The target is the single-stranded DNA-binding protein from Promicromonospora.

Target sequence: MKDVVVTVSGFAGSNPALHVTPDKDKEWTSFRVASTRRYVNDDGEWTDGRTLWFTVKAWRAAAQNVVRSVRKGDPVVVTGRLEVDEWTGPDGQERVSLVIAASAVGIDATRGRVEFSRLVHHGRPADDPFAVVPPDEGGEARPDAPLPDGGLDGVPDLDGTGRRELVTA

Starting minibinder sequence: HKSKEDYAEAVRRLGAKYGIDPAEVEKAVESAADLDDENAEEMYYLYAKMLIKPSGKLTPEVLAEINRGFQ

Folding the sequences together gives this model.
Amino acid sequence: MKDVVVTVSGFAGSNPALHVTPDKDKEWTSFRVASTRRYVNDDGEWTDGRTLWFTVKAWRAAAQNVVRSVRKGDPVVVTGRLEVDEWTGPDGQERVSLVIAASAVGIDATRGRVEFSRLVHHGRPADDPFAVVPPDEGGEARPDAPLPDGGLDGVPDLDGTGRRELVTA
Amino acid sequence: HKSKEDYAEAVRRLGAKYGIDPAEVEKAVESAADLDDENAEEMYYLYAKMLIKPSGKLTPEVLAEINRGFQ
């Protein structure tokens, strides 16, 4: 059976949380995405069509990144394998859940400013030609651990710092 | 029993029955807490399955039990 691949543009309807399997060797996350078609009606006014709800799943490193990057209300684009989950709801009616096993989750930069930080794992030389350490999600966790910067040779540039950080990649 | 809280309790009960780490169960309950009732029902149903599936215990009989908890 061939996979059905879909791309959905919408908004995150819930905050992703990071979960681990019982044996703790795989991480995953899930969150809701609402996709509402907008169209111009007969009066020339923009109007909302039906909202489709999807549940997005992501695994392993993607799950960690999604949990750190996506918040409820964020505009997102999700690509992945569509899974259809049929079940019986509380009134005895058949329900259908649309689930996307995500191969990509992005913040939709057409809907707002997006700031990207490259992840650099401390202690992974093969993936880190500059030995940078990313800042902590919660603030300045590493006062003297700036990411080597992108300057001329790919070392990230400290901008203003506030972002400096962000800089840094 | 068709409120969001009823579904959260169903997830807790099923998690306890199948030995799922309570911390994982509570993260799942909290992550859907802000959804309206219809979205929460669907998300909690998915969570019940996703938390149990890796244990290898998601048999047709367990699936039927999960479905009953959401009826």

Every structure here is predicted, and every binding outcome is inferred from those predictions rather than measured.

The predicted interaction made by the Asn39Phe variant loses a great deal of strength against the running best, which for now is the starting design. Asn39, in the binder's third helix, hydrogen-bonds to target Arg32 and rests against target Trp53. With phenylalanine there, no reliable bound arrangement emerges. The ring cannot make that hydrogen bond and may also be too bulky for the site.

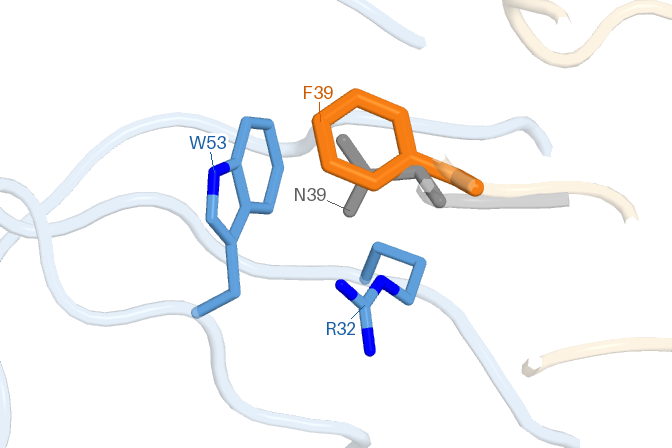
Asn39Phe beside target Arg32 and Trp53, with the old side chain in gray, the new one in orange and target residues in blue. Only one of the repeated predictions is pictured each time, with dashes for its possible hydrogen bonds; the text counts only contacts that most of the models share.

In simulations of the complex, the Phe70Ile variant is predicted to bind less favorably than the running best. Phe70, in the binder's fourth helix, only grazes target Trp87, Gly89 and Pro90, and isoleucine makes no lasting contact. Elsewhere, binder Tyr45 gains contact with target Asp85, while binder Met43 leaves target Ser30. The larger ring may help seat the binder despite its light touch.

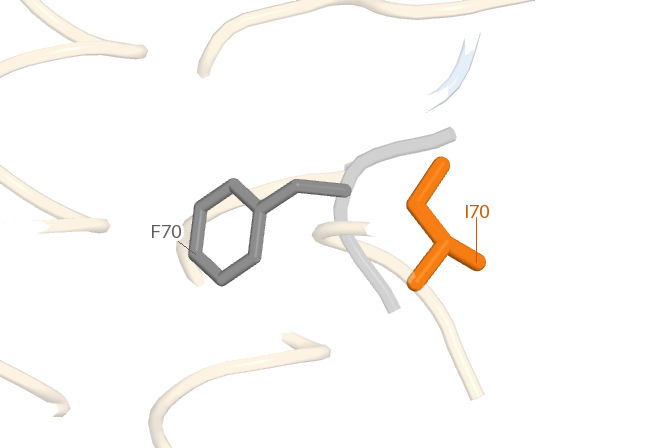
Phe70Ile, with the old binder overlaid on the new pose and no target residue near enough to draw.

The binder with Tyr45Lys is a far weaker predicted hit than the running best. Tyr45, in the third helix, lies against target Trp87, and the lysine variant cannot be placed on the target with confidence. A flexible, charged chain is probably a poor replacement for a broad ring next to tryptophan.

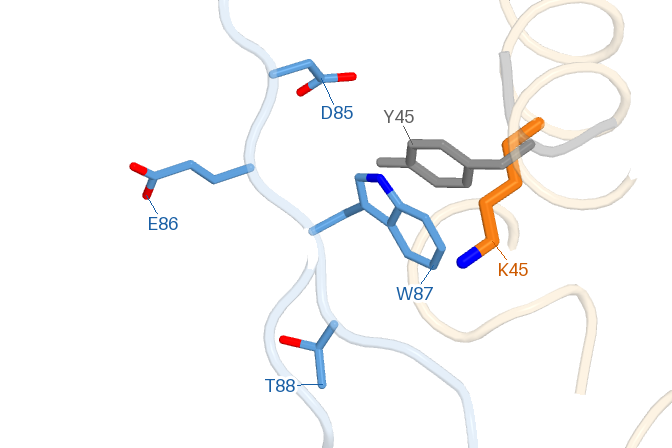
Tyr45Lys beside target Asp85, Glu86, Trp87 and Thr88.

The modelled interaction of the Asn39Asp variant is much weaker than that of the running best. Aspartate is close to asparagine in size, and its charge might seem suited to target Arg32. Yet where asparagine engages both Arg32 and Trp53 of the target, aspartate yields no convincing complex. Together with the phenylalanine result, this suggests a need for a small, neutral amide.

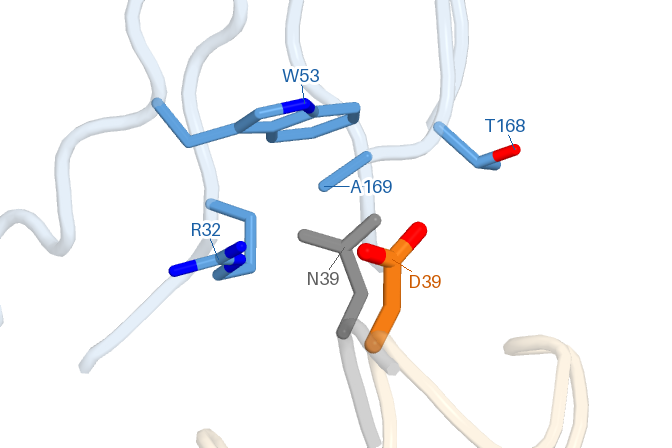
Asn39Asp with target Arg32, Trp53, Thr168 and Ala169.

In simulations, the Asp21Tyr variant is predicted to bind less favorably than the running best. Asp21 sits in a binder loop and brushes target Lys24, whereas tyrosine finds no steady partner. Binder Tyr7 does pick up contact with target Pro90. Losing a loose attraction to the lysine could matter, but the contacts do not settle the cause.

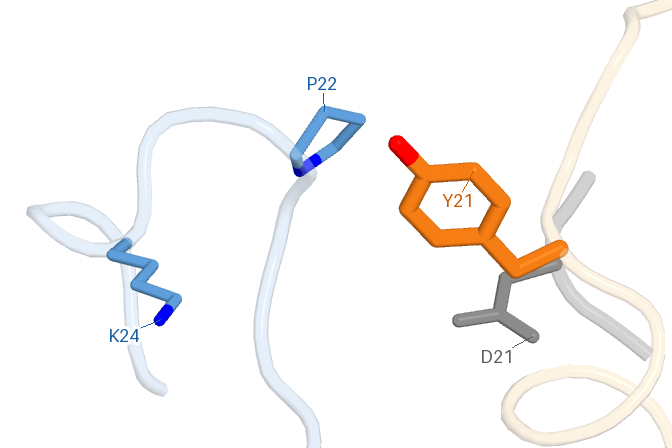
Asp21Tyr near target Pro22 and Lys24.

The binder with Glu24Asn is a weaker predicted hit than the running best. From the second helix, Glu24 lies against target His19 and hydrogen-bonds to both that residue and the backbone of target Val20. Asparagine only skims the pair, probably because it is shorter and lacks the charge that makes glutamate a strong hydrogen-bond acceptor.

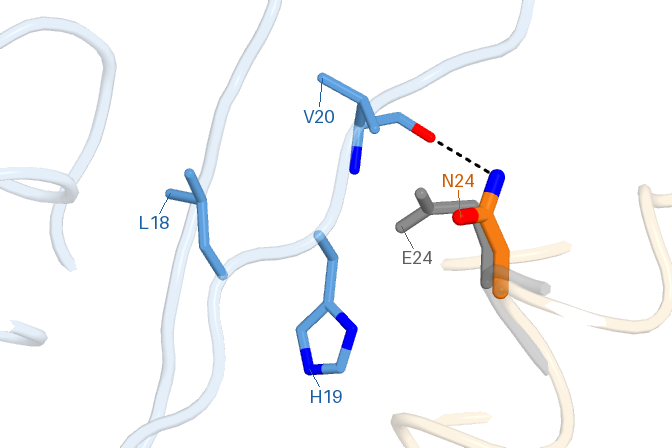
Glu24Asn beside target Leu18, His19 and Val20.

The computed interaction made by the Tyr45Arg variant loses strength against the running best. Arginine still lies against target Trp87, as tyrosine does, and binder Asp34 gains packing with target Lys72. Arginine's flat guanidinium group may imitate a ring better than lysine can, which would explain the milder loss with the same charge.

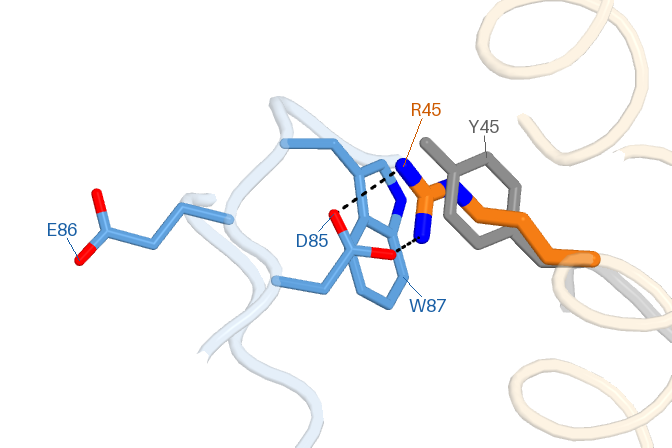
Tyr45Arg beside target Asp85, Glu86 and Trp87.

From simulations with the target, the Lys27Thr variant is expected to bind far less favorably than the running best. Lys27 reaches from the binder's second helix to hydrogen-bond with the backbone of target Leu18. With threonine, the binder has no dependable placement. This short, branched residue probably cannot span the gap, and it is also less comfortable in a helix.

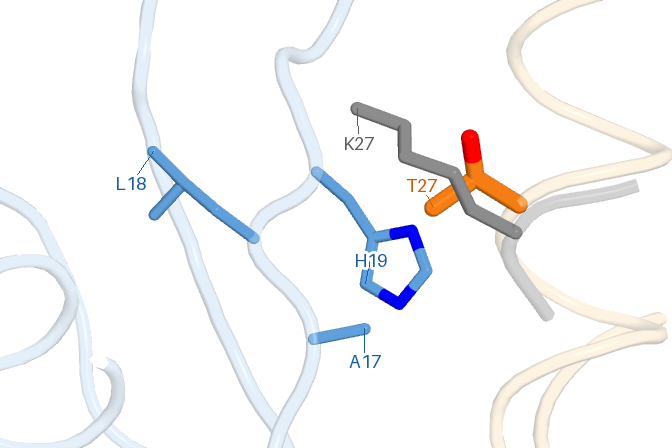
Lys27Thr beside target Ala17, Leu18 and His19.

The binder with Tyr45Ala is predicted to be a weaker hit than the running best. Alanine keeps contact with target Trp87 but offers only a methyl group in place of a ring. Lysine, arginine and alanine all fall short, suggesting that tyrosine's aromatic face suits this spot. Size alone is no guide, since alanine fares better than lysine.

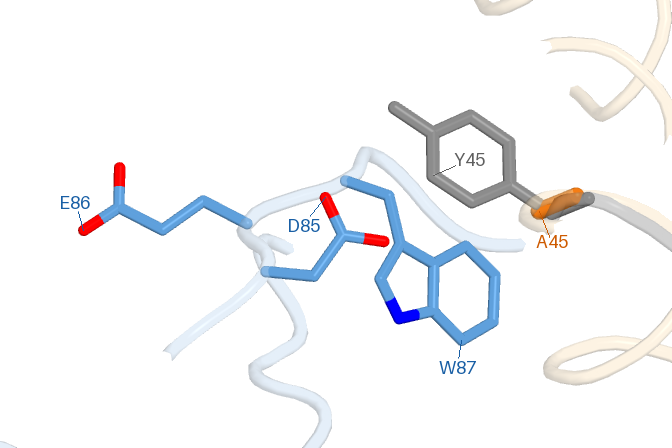
Tyr45Ala with target Asp85, Glu86 and Trp87.

The predicted interaction made by the Glu41Met variant gains a great deal of strength over the running best. Glu41, in the third helix, rests on target Trp87 and forms a salt bridge with target Arg95, while methionine settles against target Pro90. Binder Glu38 takes over the bridge to Arg95, binder Tyr7 also meets Pro90, and binder Asn39 adds packing with target Arg32. In exchange, binder Glu24 loses its hydrogen bonds and binder Glu42 its salt bridge to Arg32. A flexible, nonpolar chain plausibly suits the proline ring, especially when a neighbor can satisfy the arginine. Glu41Met is carried forward in the new running best.

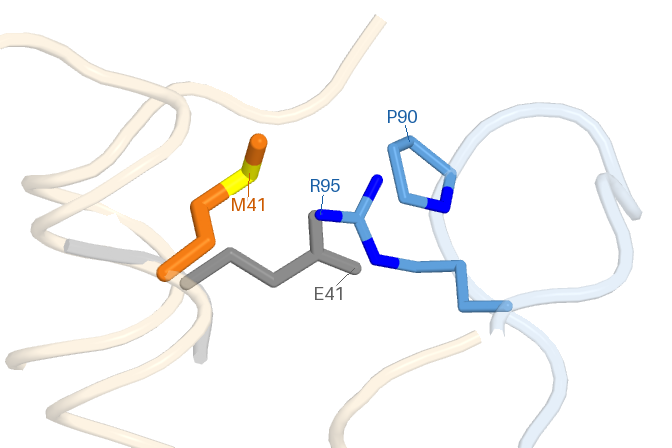
Glu41Met near target Pro90 and Arg95, with the old binder overlaid on the new pose.

In simulations, the Lys53Leu variant is predicted to bind far less favorably than this new running best. Neither residue at this third-helix position keeps contact with the target. Binder Glu24 regains its bond to the target Val20 backbone and binder Pro54 meets target Thr21, while binder Asn39 loses its packing with target Arg32. These small changes do not explain so large a loss.

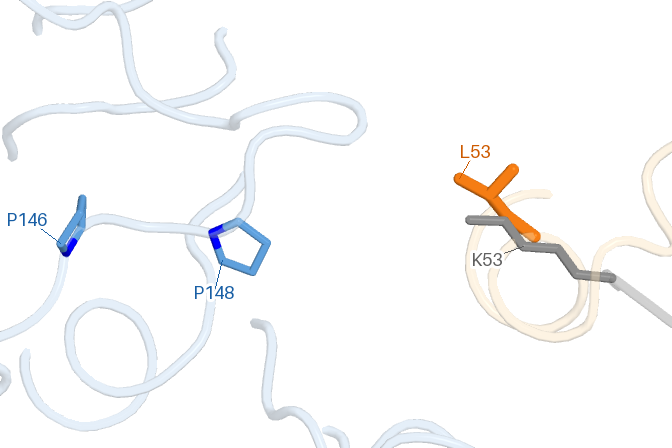
Lys53Leu with target Pro146 and Pro148.

The binder with Asn39Asp, now alongside Met41, is a far weaker predicted hit than the running best. This time aspartate does form a salt bridge with target Arg32, but it gives up asparagine's packing against both that arginine and target Trp53. Pairing opposite charges apparently cannot make up for the neutral amide's fit, perhaps because a carboxylate is costly to remove from water.

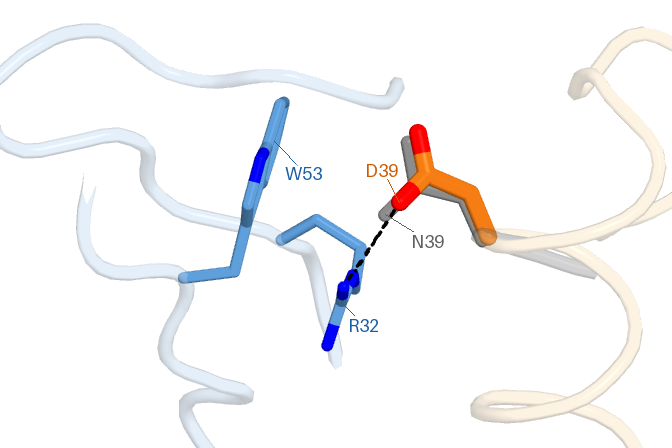
Asn39Asp beside target Arg32 and Trp53.

The modelled interaction made by the Ser31Asn variant roughly keeps the strength of the running best. Ser31, in the second helix, lightly touches target Ala17 and His19. Asparagine rests on Ala17 and hydrogen-bonds to the backbone of target Asn15. Binder Glu24 recovers its hydrogen bonds and binder Lys27 meets His19, but binder Tyr7 leaves target Pro90. The added contacts bring no clear benefit, and Ser31 stays.

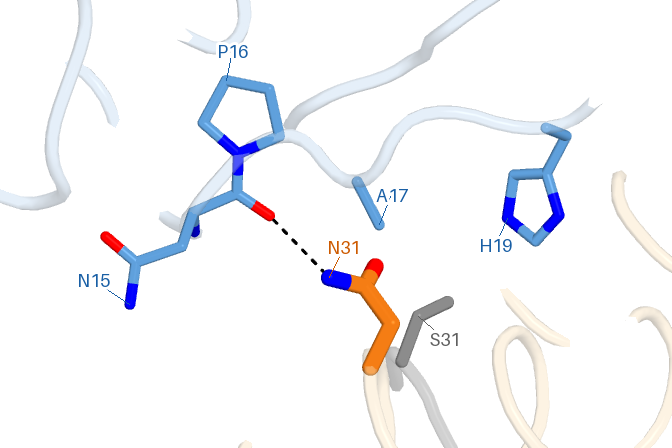
Ser31Asn beside target Asn15, Pro16, Ala17 and His19.

From simulations of the complex, the Leu51Pro variant is expected to bind much less favorably than the running best. Leu51, in the third helix, only grazes target Val20 and Pro22, and proline grazes Pro22 alone. The binder shifts, restoring its Glu24 contacts, but its Asn39, Glu42 and Leu46 lose contacts with target Arg32, Arg95 and Lys57, respectively. Proline lacks the backbone hydrogen that helices rely on, so it probably distorts the main binding helix.

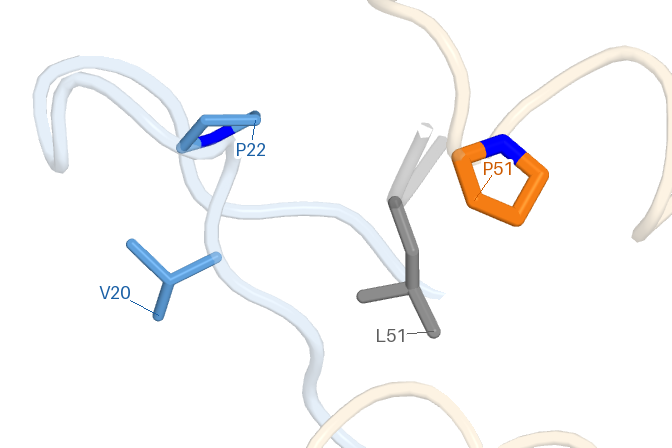
Leu51Pro near target Val20 and Pro22.

The binder with Met50Gly is a far weaker predicted hit than the running best. Met50 extends from the third helix onto target Trp28 and Trp59, and no trustworthy complex is found without it. Glycine removes that nonpolar surface and may also loosen the helix.

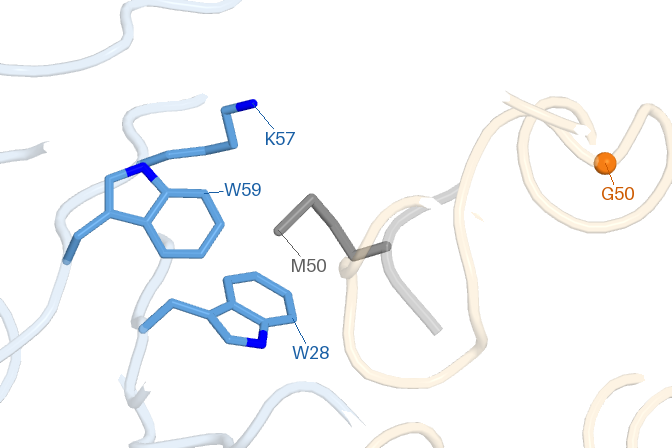
Met50Gly with target Trp28, Lys57 and Trp59, the variant overlaid on the earlier design's pose.

The computed interaction made by the Lys57Arg variant loses strength against the running best. This is the binder's own Lys57, in a loop, where neither lysine nor arginine holds on to the target. Binder Glu24 and Asp34 gain hydrogen bonds to target Val20 and Lys72, respectively, while binder Asn39 loses packing with target Arg32. The contacts offer no clear reason for the decline.

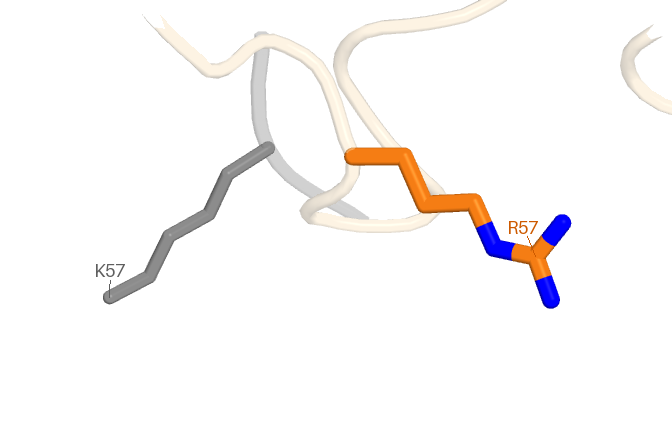
Lys57Arg, with the old binder overlaid on the new pose and no target residue close enough to show.

In simulations, the Pro54Leu variant is predicted to bind more favorably than the running best. Pro54, late in the third helix, has no steady target contact in the Met41 design, whereas leucine lies against target Trp28 and Trp59. The binder shifts, and its Glu24 again engages target His19 and Val20, although its Tyr7, Asn39 and Glu42 give up contacts with target Pro90, Arg32 and Arg95, respectively. Covering the tryptophans is the likely benefit, and removing a proline may also steady the helix. Pro54Leu is carried forward.

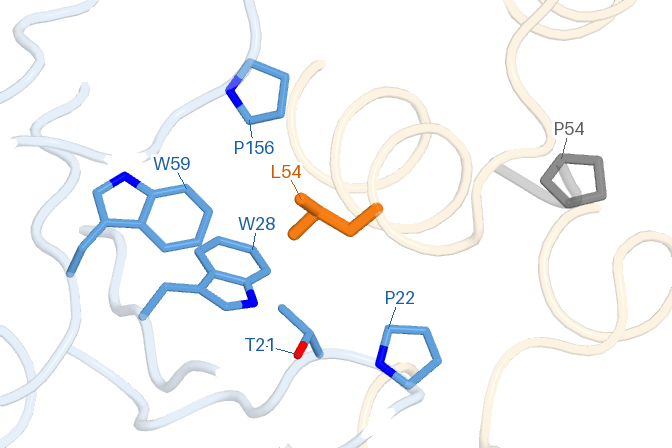
Pro54Leu near target Thr21, Pro22, Trp28 and Trp59, with the old binder overlaid on the new pose.

The best design overall combines Glu41Met and Pro54Leu. Its interface is confidently modelled, and it is predicted to bind far better than the starting design.

Final sequence: HKSKEDYAEAVRRLGAKYGIDPAEVEKAVESAADLDDENAMEMYYLYAKMLIKLSGKLTPEVLAEINRGFQ

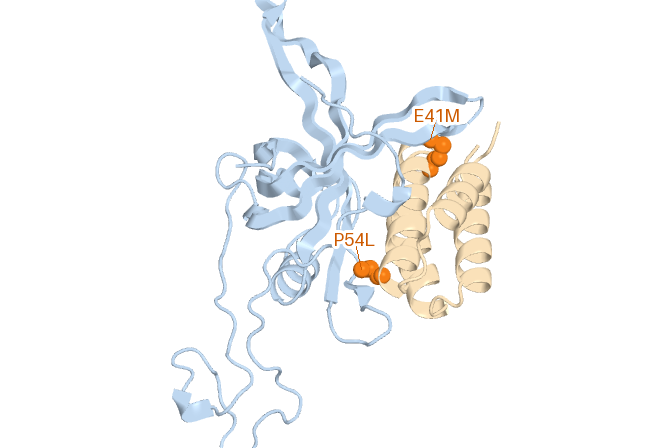
The whole final complex, with the target in pale blue, the binder in pale orange and the side chains from Glu41Met and Pro54Leu as orange spheres.

The predictions favor a binder whose third helix lays nonpolar side chains across the target's strands, especially their tryptophans. In the final complex, binder Met41 meets target Trp87, Pro90 and Arg95, and the ring of binder Tyr45 also rests on Trp87. Binder Tyr47, Met50 and Leu54 gather around target Trp28, with Leu54 reaching target Trp59 as well. Binder Met43 and Leu46 add further packing, although neither is varied here.

Around that core, the predictions favor polar groups of suitable length and charge. These are a neutral amide at binder position 39 for target Arg32 and Trp53, glutamate at 24 for target His19 and Val20, and a long donor at 27 for the target Leu18 backbone. Binder Glu38, Glu42 and Lys49, also untested, pair with target Arg95, Arg32 and Asp85, respectively.

The predictions disfavor a bulky ring or negative charge at binder position 39, shorter side chains at 24 and 27, loss of the ring at 45, glycine at 50 and proline at 51. They also favor keeping binder Asp21, Lys53, Lys57 and Phe70, where the substitutions tried weaken predicted binding even though these residues make little or no contact with the target.